The target was a PaaI family thioesterase from uncultured Psychroserpens sp.

Target sequence: MKTLGAQLISITKGEVVISCTLNDTLTQQHGYFHAGVITSIADVACGYAALSTMPDGSDVLTVEFKTNFIRAAETDTIVAKGSVIKSGRTLTFCEGVVTNKAEDVIYATMQATMICLKPKL

Starting minibinder sequence: DHSSSSSLESFLKLFFALYEILLRLAEQVEERFRKENGKKAKKSFKFHLRQMMNYFFRFLLSSFFNGGSGSMSYHMSKEDFELMKKLADDDDDN

Backbone model:
């Protein structure tokens, strides 16, 4: 069975690594990943990284992010790593980086703020 | 404009493909948590995905038709926060 397009590589407390493999639907011309796909994968990585530090049953929302597109993603596979920088009582601050598989070329960076919605009792 | 119509069709294909990929990714995350941490399930997969699809629809549409820029940003409004919080309460069905 072929790759599903995006795969969870690892998840630990405060860090999530995701890969996304190129297919015809995720790109149009020239074999580049669309900026919206790059941003979405980075946001997911940050969101799940934040969630991994929150109490069981919590919800997470993205309060804000900024994604800078550093270089066109001319590669078969991108890797997004979301990391918690600081986990507060309500807000969790994350960084995201999108690279090639070898992690030596940076395609995008993200700064994101997540908010924890605690479970109802 | 016929060019805009063709671009909209391509955008919708991208949008729904992205949704399916993110859904499958969330299933992998939930399975990994279940296997590694026992039965500590997180509830936020569908809630976070719903938020993402809402604001990504707006941002992706703008970026897709207006061309790319050096950055993309999002900031949640007070109205969106209150709506998402209400939806989170309804999803718990209390």
């Amino acid at each position: 069975m072929k790759t599903l397009g995006a795969q969870l590589i690892s998840i630990t407390k405060g860090e999530v690594v995701i890969s996304c493999t190129l297919n015809d639907t995720l790109t149009q011309q020239h074999g580049y990943f669309h900026a919206g796909v790059i941003t979405s994968i980075a946001d997911v990585a940050c969101g799940y990284a934040a969630l991994s530090t929150m109490p069981d049953g919590s919800d997470v929302l993205t309060v804000e992010f900024k994604t800078n597109f550093i270089r066109a993603a001319e590669t078969d596979t991108i890797v997004a790593k979301g990391s918690v920088i600081k986990s507060g009582r309500t807000l969790t601050f994350c960084e995201g980086v999108v690279t090639n598989k070898a992690e030596d070329v940076i395609y995008a960076t993200m700064q994101a703020t997540m908010i924890c919605l605690k479970p109802k009792l | 404009d016929h060019s805009s119509s063709s671009s909209l069709e391509s955008f919708l294909k991208l949008f729904f493909a992205l949704y399916e990929i993110l859904l499958r990714l969330a299933e992998q995350v939930e399975e990994r948590f279940r296997k590694e941490n026992g039965k500590k399930a997180k509830k936020s997969f569908k809630f976070h995905l719903r938020q993402m699809m809402n604001y990504f629809f707006r941002f992706l549409l703008s970026s897709f038709f207006n061309g790319g820029s050096g950055s993309m940003s999002y900031h949640m409004s007070k109205e969106d926060f209150e709506l998402m919080k209400k939806l989170a309460d309804d999803d718990d069905d209390n």

All structures and binding effects described here were computed, and none was measured.

The first variant carried the binder substitutions L14→V and K40→W. L14, in helix 1, had rested against target L26 and H34, and the loop residue K40 against target D56. I'd call the pair neutral for predicted binding. Valine kept only H34 and tryptophan scarcely reached D56, suggesting that neither original side chain was essential. The starting design remained the running best.

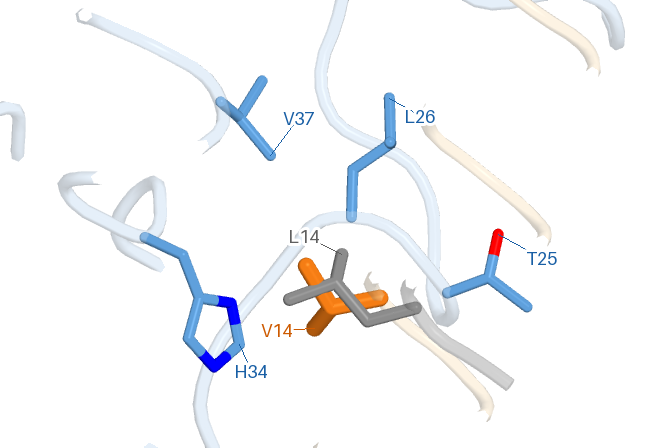
L14→V near target T25, L26, H34 and V37, with the old side chain gray, the new one orange and target residues blue. Dashes in these pictures mark polar contacts in a single prediction; only those that persist from model to model count as bonds in the text.

Next came L25→E and Q51→R. L25, in helix 1, had nestled among target A6, Q7, L8 and I18, while Q51, in helix 2, touched target L61 and hydrogen-bonded to the T62 backbone. With these substitutions, the binder was expected to bind far less tightly. It could not be placed reliably on the target. Burying a carboxylate among largely nonpolar groups was a plausible cause, although arginine may have contributed.

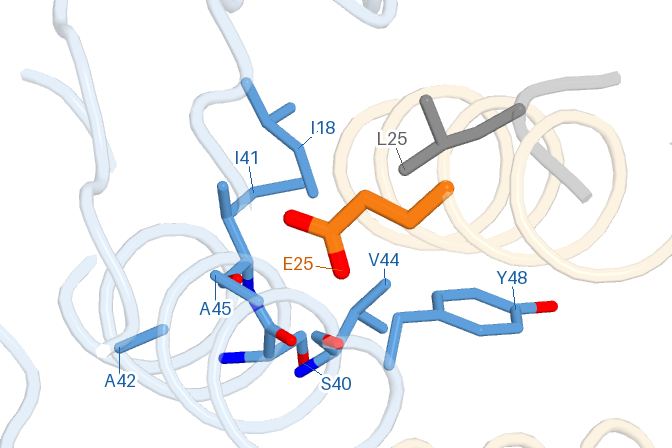
L25→E, laid onto the earlier design's pose, near target I18, I41, V44 and Y48.

Another variant combined L14→A, L18→T and M52→V. L14 had contacted target L26 and H34, its helix neighbor L18 had met target S40, and M52, in helix 2, had met target V44. Modeling suggested that the binder retained its affinity. Alanine and threonine only grazed the target, and valine touched S40 instead. Large side chains appeared dispensable here, but the variant was not adopted.

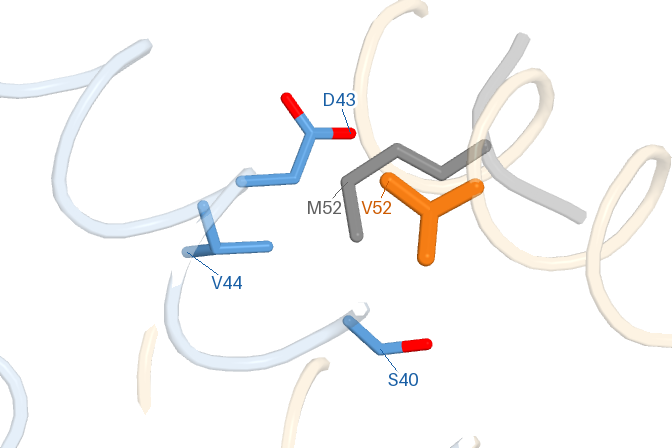
M52→V beside target S40, D43 and V44.

F47→Y in helix 2 was tried with S73→E and H75→Y in the binder's strand. The original residues had touched target D59, K66 and E64, respectively, the last through a hydrogen bond. The predicted association seemed to hold. Both tyrosines kept their neighbors, and E73 formed a salt bridge with target K66, perhaps offsetting the lost hydrogen bond to E64. The running best was unchanged.

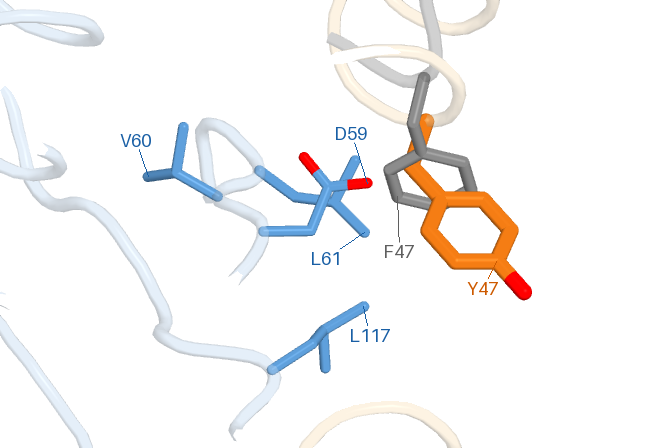
F47→Y near target D59, V60, L61 and L117.

L25→I and H75→F altered the leucine lying among target A6, Q7, L8 and I18 and the histidine bonded to target E64. The likely effect, as modeled, was that binding got neither stronger nor weaker. Isoleucine kept A6 and I18, and phenylalanine lay against E64 without a hydrogen bond. Position 25 apparently accepted another aliphatic shape, and the histidine's bond again looked expendable. Neither substitution was kept.

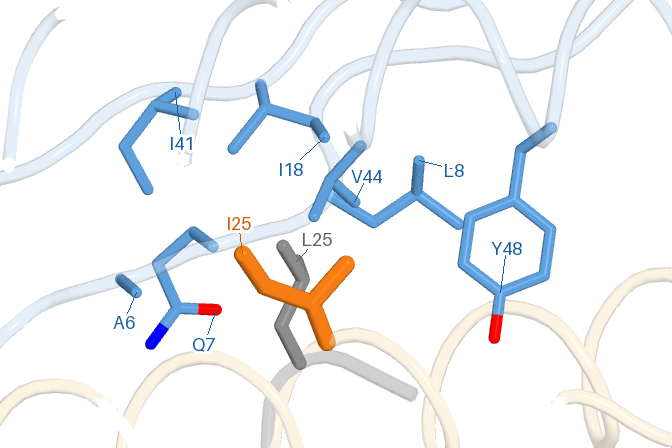
L25→I near target A6, Q7, L8 and I18.

The next variant joined S44→A, H48→F and M72→I. In helix 2, S44 had touched target L51 and D59, and H48 had touched target V60 and hydrogen-bonded to T62. In the strand, M72 had contacted target T39 and F69 and paired with the T67 backbone. My guess from the models was that the trio greatly strengthened binding.

I72 preserved methionine's contacts and added target A35. A44 met target Y48, which F48 only brushed in this model. Isoleucine favors strands, alanine favors helices and phenylalanine is easier to bury than histidine, so each could have helped. All three were carried into the new running best.

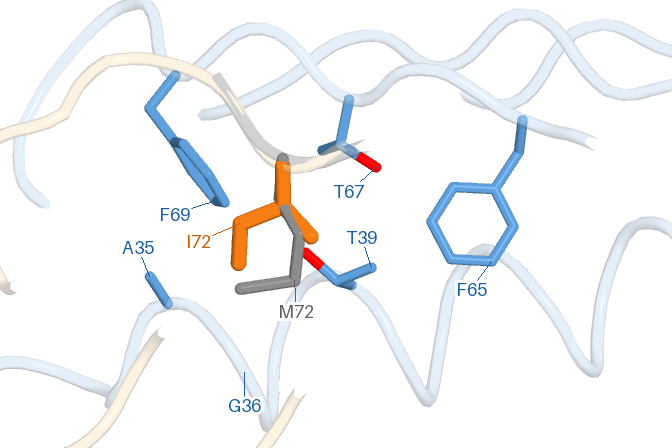
M72→I among target A35, G36, T39, F65, T67 and F69.

L22→F and S63→I followed. L22, in helix 1, had touched target V44, and S63, in helix 2, had hydrogen-bonded to the backbone of target G36. I'd call this pair a loser for predicted binding. Phenylalanine spread onto target S40 and I41, but I63 made no lasting contact. Losing the serine's bond, or crowding the target helix with a ring, may have outweighed the added packing.

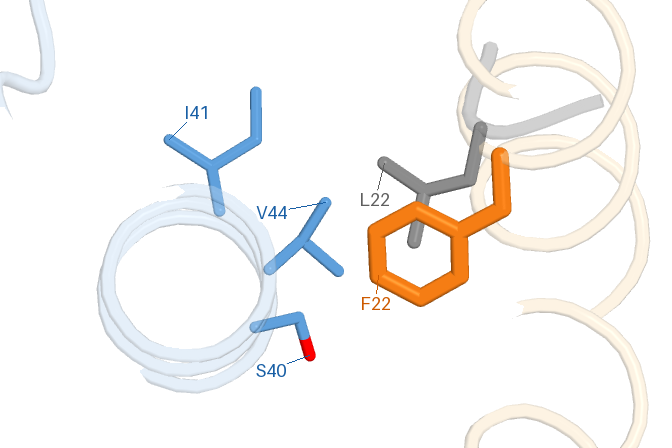
L22→F beside target S40, I41 and V44.

I72→E was paired with M76→W. I72 had lain against target A35, T39 and F69, while M76, just past the binder's strand, touched target V63 and paired with its backbone. The binder was expected to bind much less tightly. Both positions kept their backbone hydrogen bonds, and tryptophan also reached target L61 and I115, but glutamate lost A35 and T39. A charge probably suited this mostly nonpolar site poorly, although tryptophan's bulk could also have hurt.

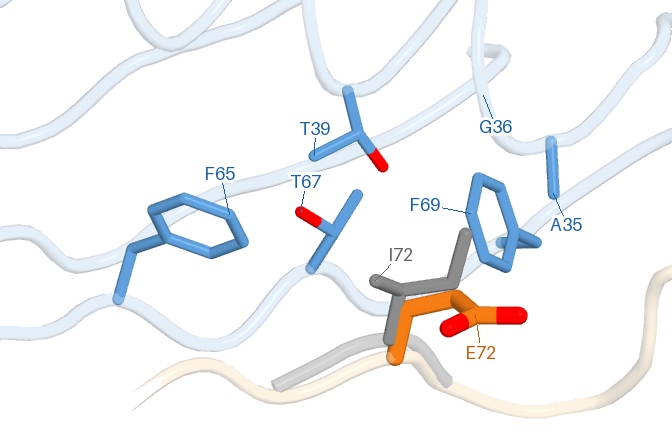
I72→E near target A35, T39, T67 and F69.

K43→I and A88→Y changed two neighbors of target D59. The loop residue K43 had formed a salt bridge with it and touched target L51, G57 and S58, while A88 met it from helix 3. Modeling suggested that the binder lost affinity. Isoleucine retained only a contact with D59, and tyrosine reached target L117, K118 and K120. These gains near the target's chain end may not have repaid the loss of the charge pair.

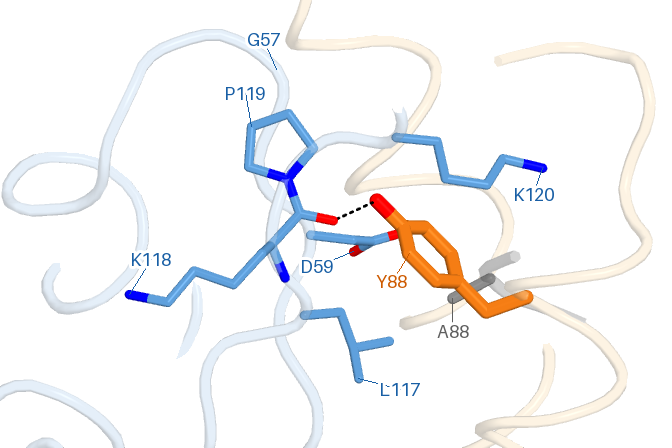
A88→Y near target D59, L117, K118 and K120.

Then came L60→F, S71→D and I72→L. L60, in helix 2, had covered target G36, S71 had skimmed the target strand from K66 to F69, and I72 had contacted target A35, T39 and F69. The predicted association seemed to deteriorate sharply. F60 stayed on G36 and D71 touched K66, but L72 lost A35, and binder K43 lost its salt bridge. Shape may have mattered at position 72 as well as hydrophobicity, though the accompanying substitutions left this uncertain.

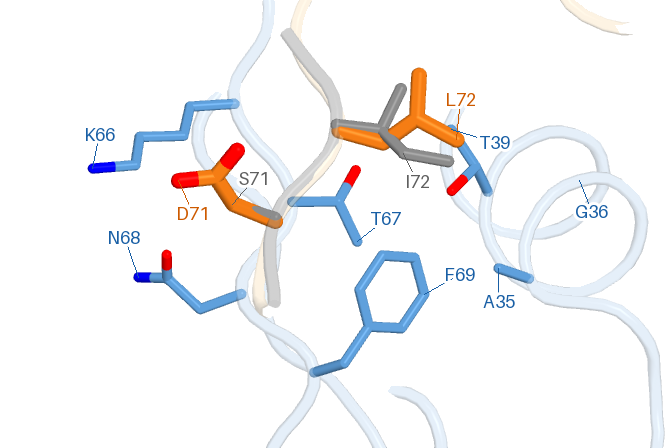
I72→L and S71→D near target A35, T39, K66, T67 and F69.

F33→S, Y55→N and I72→Q were introduced together. F33, in helix 1, had touched target I11 and S52. Y55, in helix 2, had hydrogen-bonded to target D43 and the S40 backbone, and I72 occupied its site beside target A35 and T39. The predicted effect was that binding got much weaker. Serine made no consistent contact, asparagine merely grazed target T62, and glutamine lost A35 and T39. Polar replacements had probably stripped packing from several sites at once.

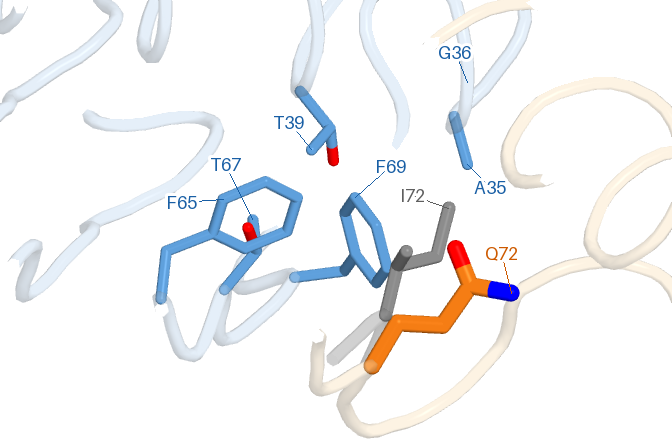
I72→Q near target A35, T39, T67 and F69.

The following variant carried M52→S and M76→I. In the running best, M52 had no stable partner, whereas M76 touched target V63 and paired with its backbone. My guess from the models was that the pair strengthened binding. S52 lightly touched target D43, I76 preserved the V63 interactions, and binder A44 now met target L51 and D59. These contacts did not clearly explain the gain, though a β-branched residue may have steadied the end of the strand. Both substitutions were carried forward in the new running best.

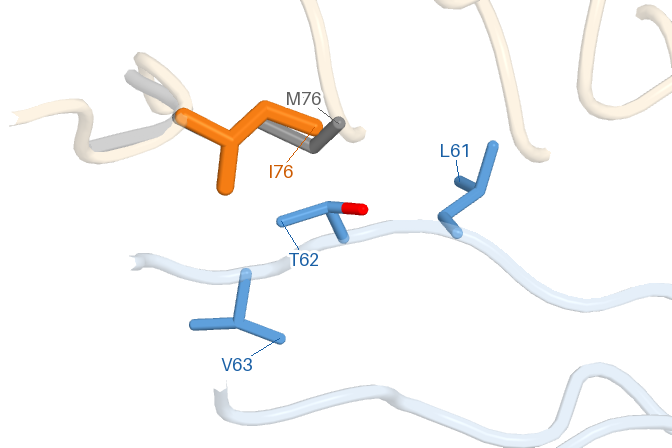
M76→I beside target L61, T62 and V63.

L14→V was tried again, now with N37→F and S73→T. L14 had touched target L26 and H34, N37 in helix 1 had no regular partner, and S73 had only brushed target F65 and K66. I'd call the combination neutral for predicted binding. V14 shifted to target T25, F37 met target T12 and K13, and T73 met K66. These contacts were probably too peripheral to matter, and the running best stood.

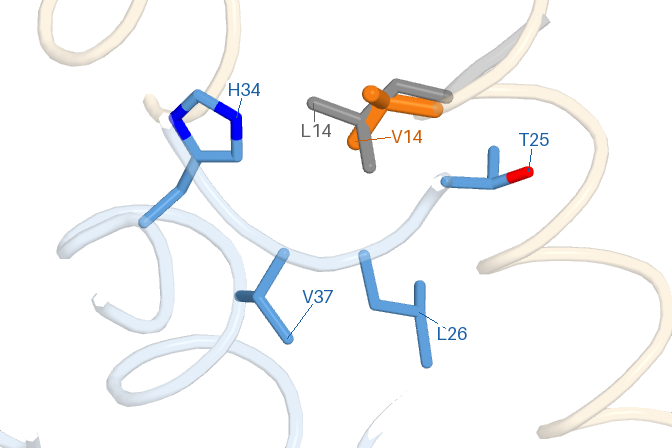
L14→V near target T25, L26, H34 and V37.

S73→T was also combined with two loop substitutions, K39→R and S69→P. K39 had lacked a steady partner, S69 had grazed target F69, and S73 had grazed target F65 and K66. The binder was expected to bind less tightly. R39 reached target G57, P69 met A35 and T73 met K66, while binder A44 lost its contacts with target L51 and D59. Since threonine had been tolerated before, one suspect was proline, which could have constrained the loop leading into the strand.

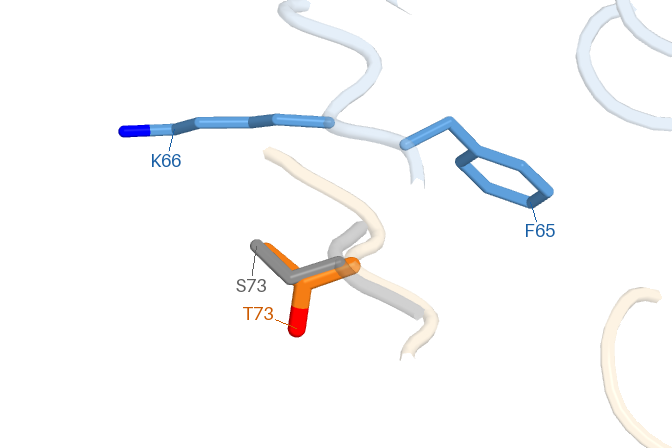
S73→T beside target F65 and K66.

A17→M and F33→I both lay in helix 1, where A17 had touched target T25 and F33 had spanned target I11 and S52. Modeling suggested that the binder lost a great deal of affinity. Methionine met target T27 instead, isoleucine kept only I11, and binder F45 lost target Y48 and L51. Extra bulk at 17 or loss of the ring at 33 may have unsettled the helices. As with serine, replacing F33 had cost the S52 contact.

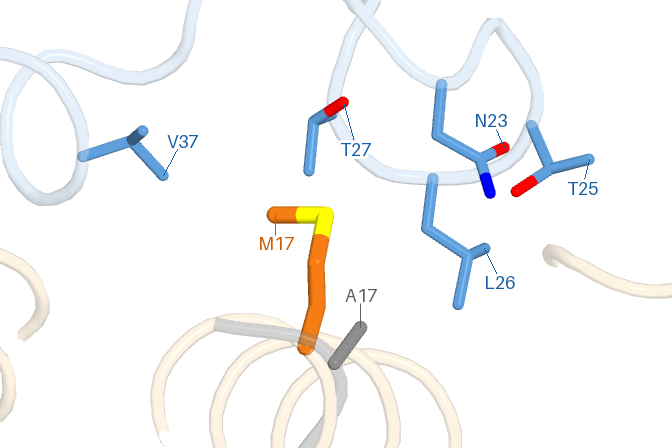
A17→M near target N23, T25, L26 and T27.

Y55→W was paired with S73→E. In the running best, Y55 hydrogen-bonded to target D43 and T62 and lay against F65, while S73 skimmed target F65 and K66. The predicted association seemed to deteriorate greatly. Tryptophan touched target G36, T39 and F65 but made neither hydrogen bond, and E73 again formed a salt bridge with K66. Because E73 had been tolerated in an earlier background, losing the tyrosine was the likelier cause. Neither tryptophan nor asparagine had reproduced its bond to D43.

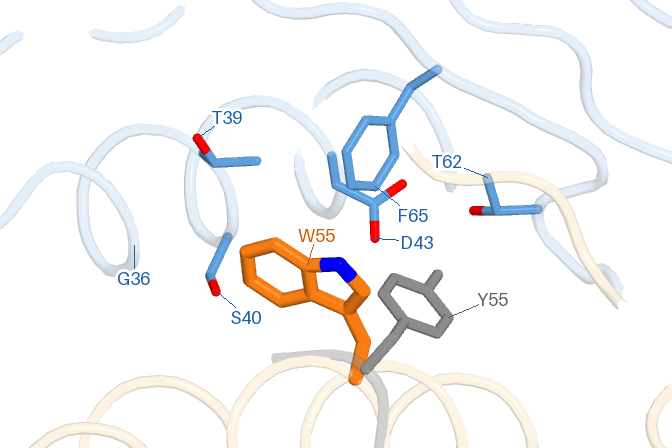
Y55→W near target G36, T39, D43, T62 and F65.

K39→R and S73→T were then tested with G70→E. K39 had no persistent contact, S73 lightly touched target F65 and K66, and the loop residue G70 paired with the backbone of target F69. The likely effect, as computed, was that binding got neither stronger nor weaker. R39 found no partner, T73 touched K66, and E70 kept the backbone bond, which needs no particular side chain. This added to the suspicion that S69→P had caused the earlier loss. The running best was retained.

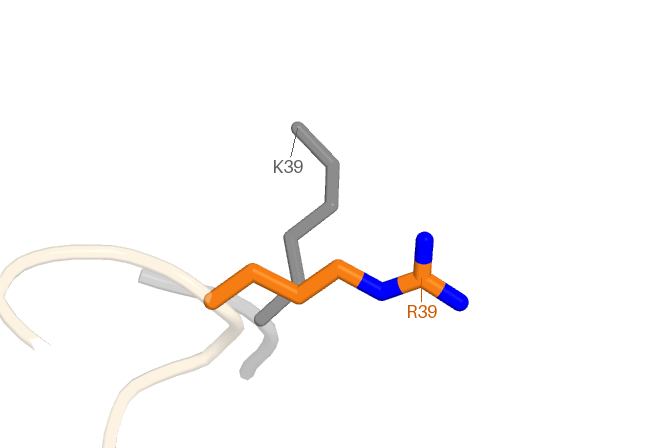
K39→R, with no target residue close enough to be drawn.

The best design overall carried S44→A, H48→F, M52→S, M72→I and M76→I, and was predicted to bind far better than the starting design.

Final sequence: DHSSSSSLESFLKLFFALYEILLRLAEQVEERFRKENGKKAKKAFKFFLRQSMNYFFRFLLSSFFNGGSGSISYHISKEDFELMKKLADDDDDN

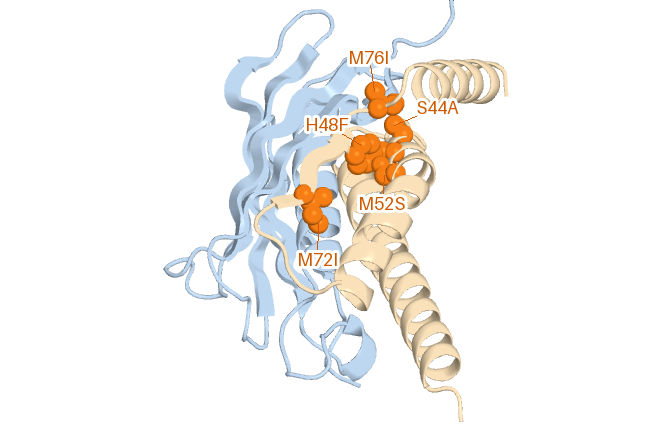
The final complex, with the target pale blue, the binder pale orange and side chains that differ from the start as orange spheres.

The predictions favored a binder that laid hydrophobic helix faces against this target and paired a strand with the backbone of target V63, F65, T67 and F69. In helix 1, they favored an aliphatic residue at 25 near target L8 and I18, and phenylalanine at 33 against target I11 and S52. In helix 2, they favored small residues at 44 and 52 and phenylalanine at 48, which in the final model lay among target V44, G47, Y48, V60 and L61. Tyrosine at 55 offered both packing and hydrogen bonds to target D43 and T62, and serine at 63 bonded to the target G36 backbone. Along the strand, isoleucine was preferred at 72, against target A35, T39 and F69, and at 76, against target V63.

Binder positions 14, 73 and 75 appeared permissive. The predictions disfavored charge at 25, polar residues or leucine at 72, proline at 69, and replacement of F33, K43 or Y55, while added bulk at 17, 22, 76 or 88 appeared only in variants predicted to bind worse. Because every variant carried several substitutions, each of these preferences remained an inference.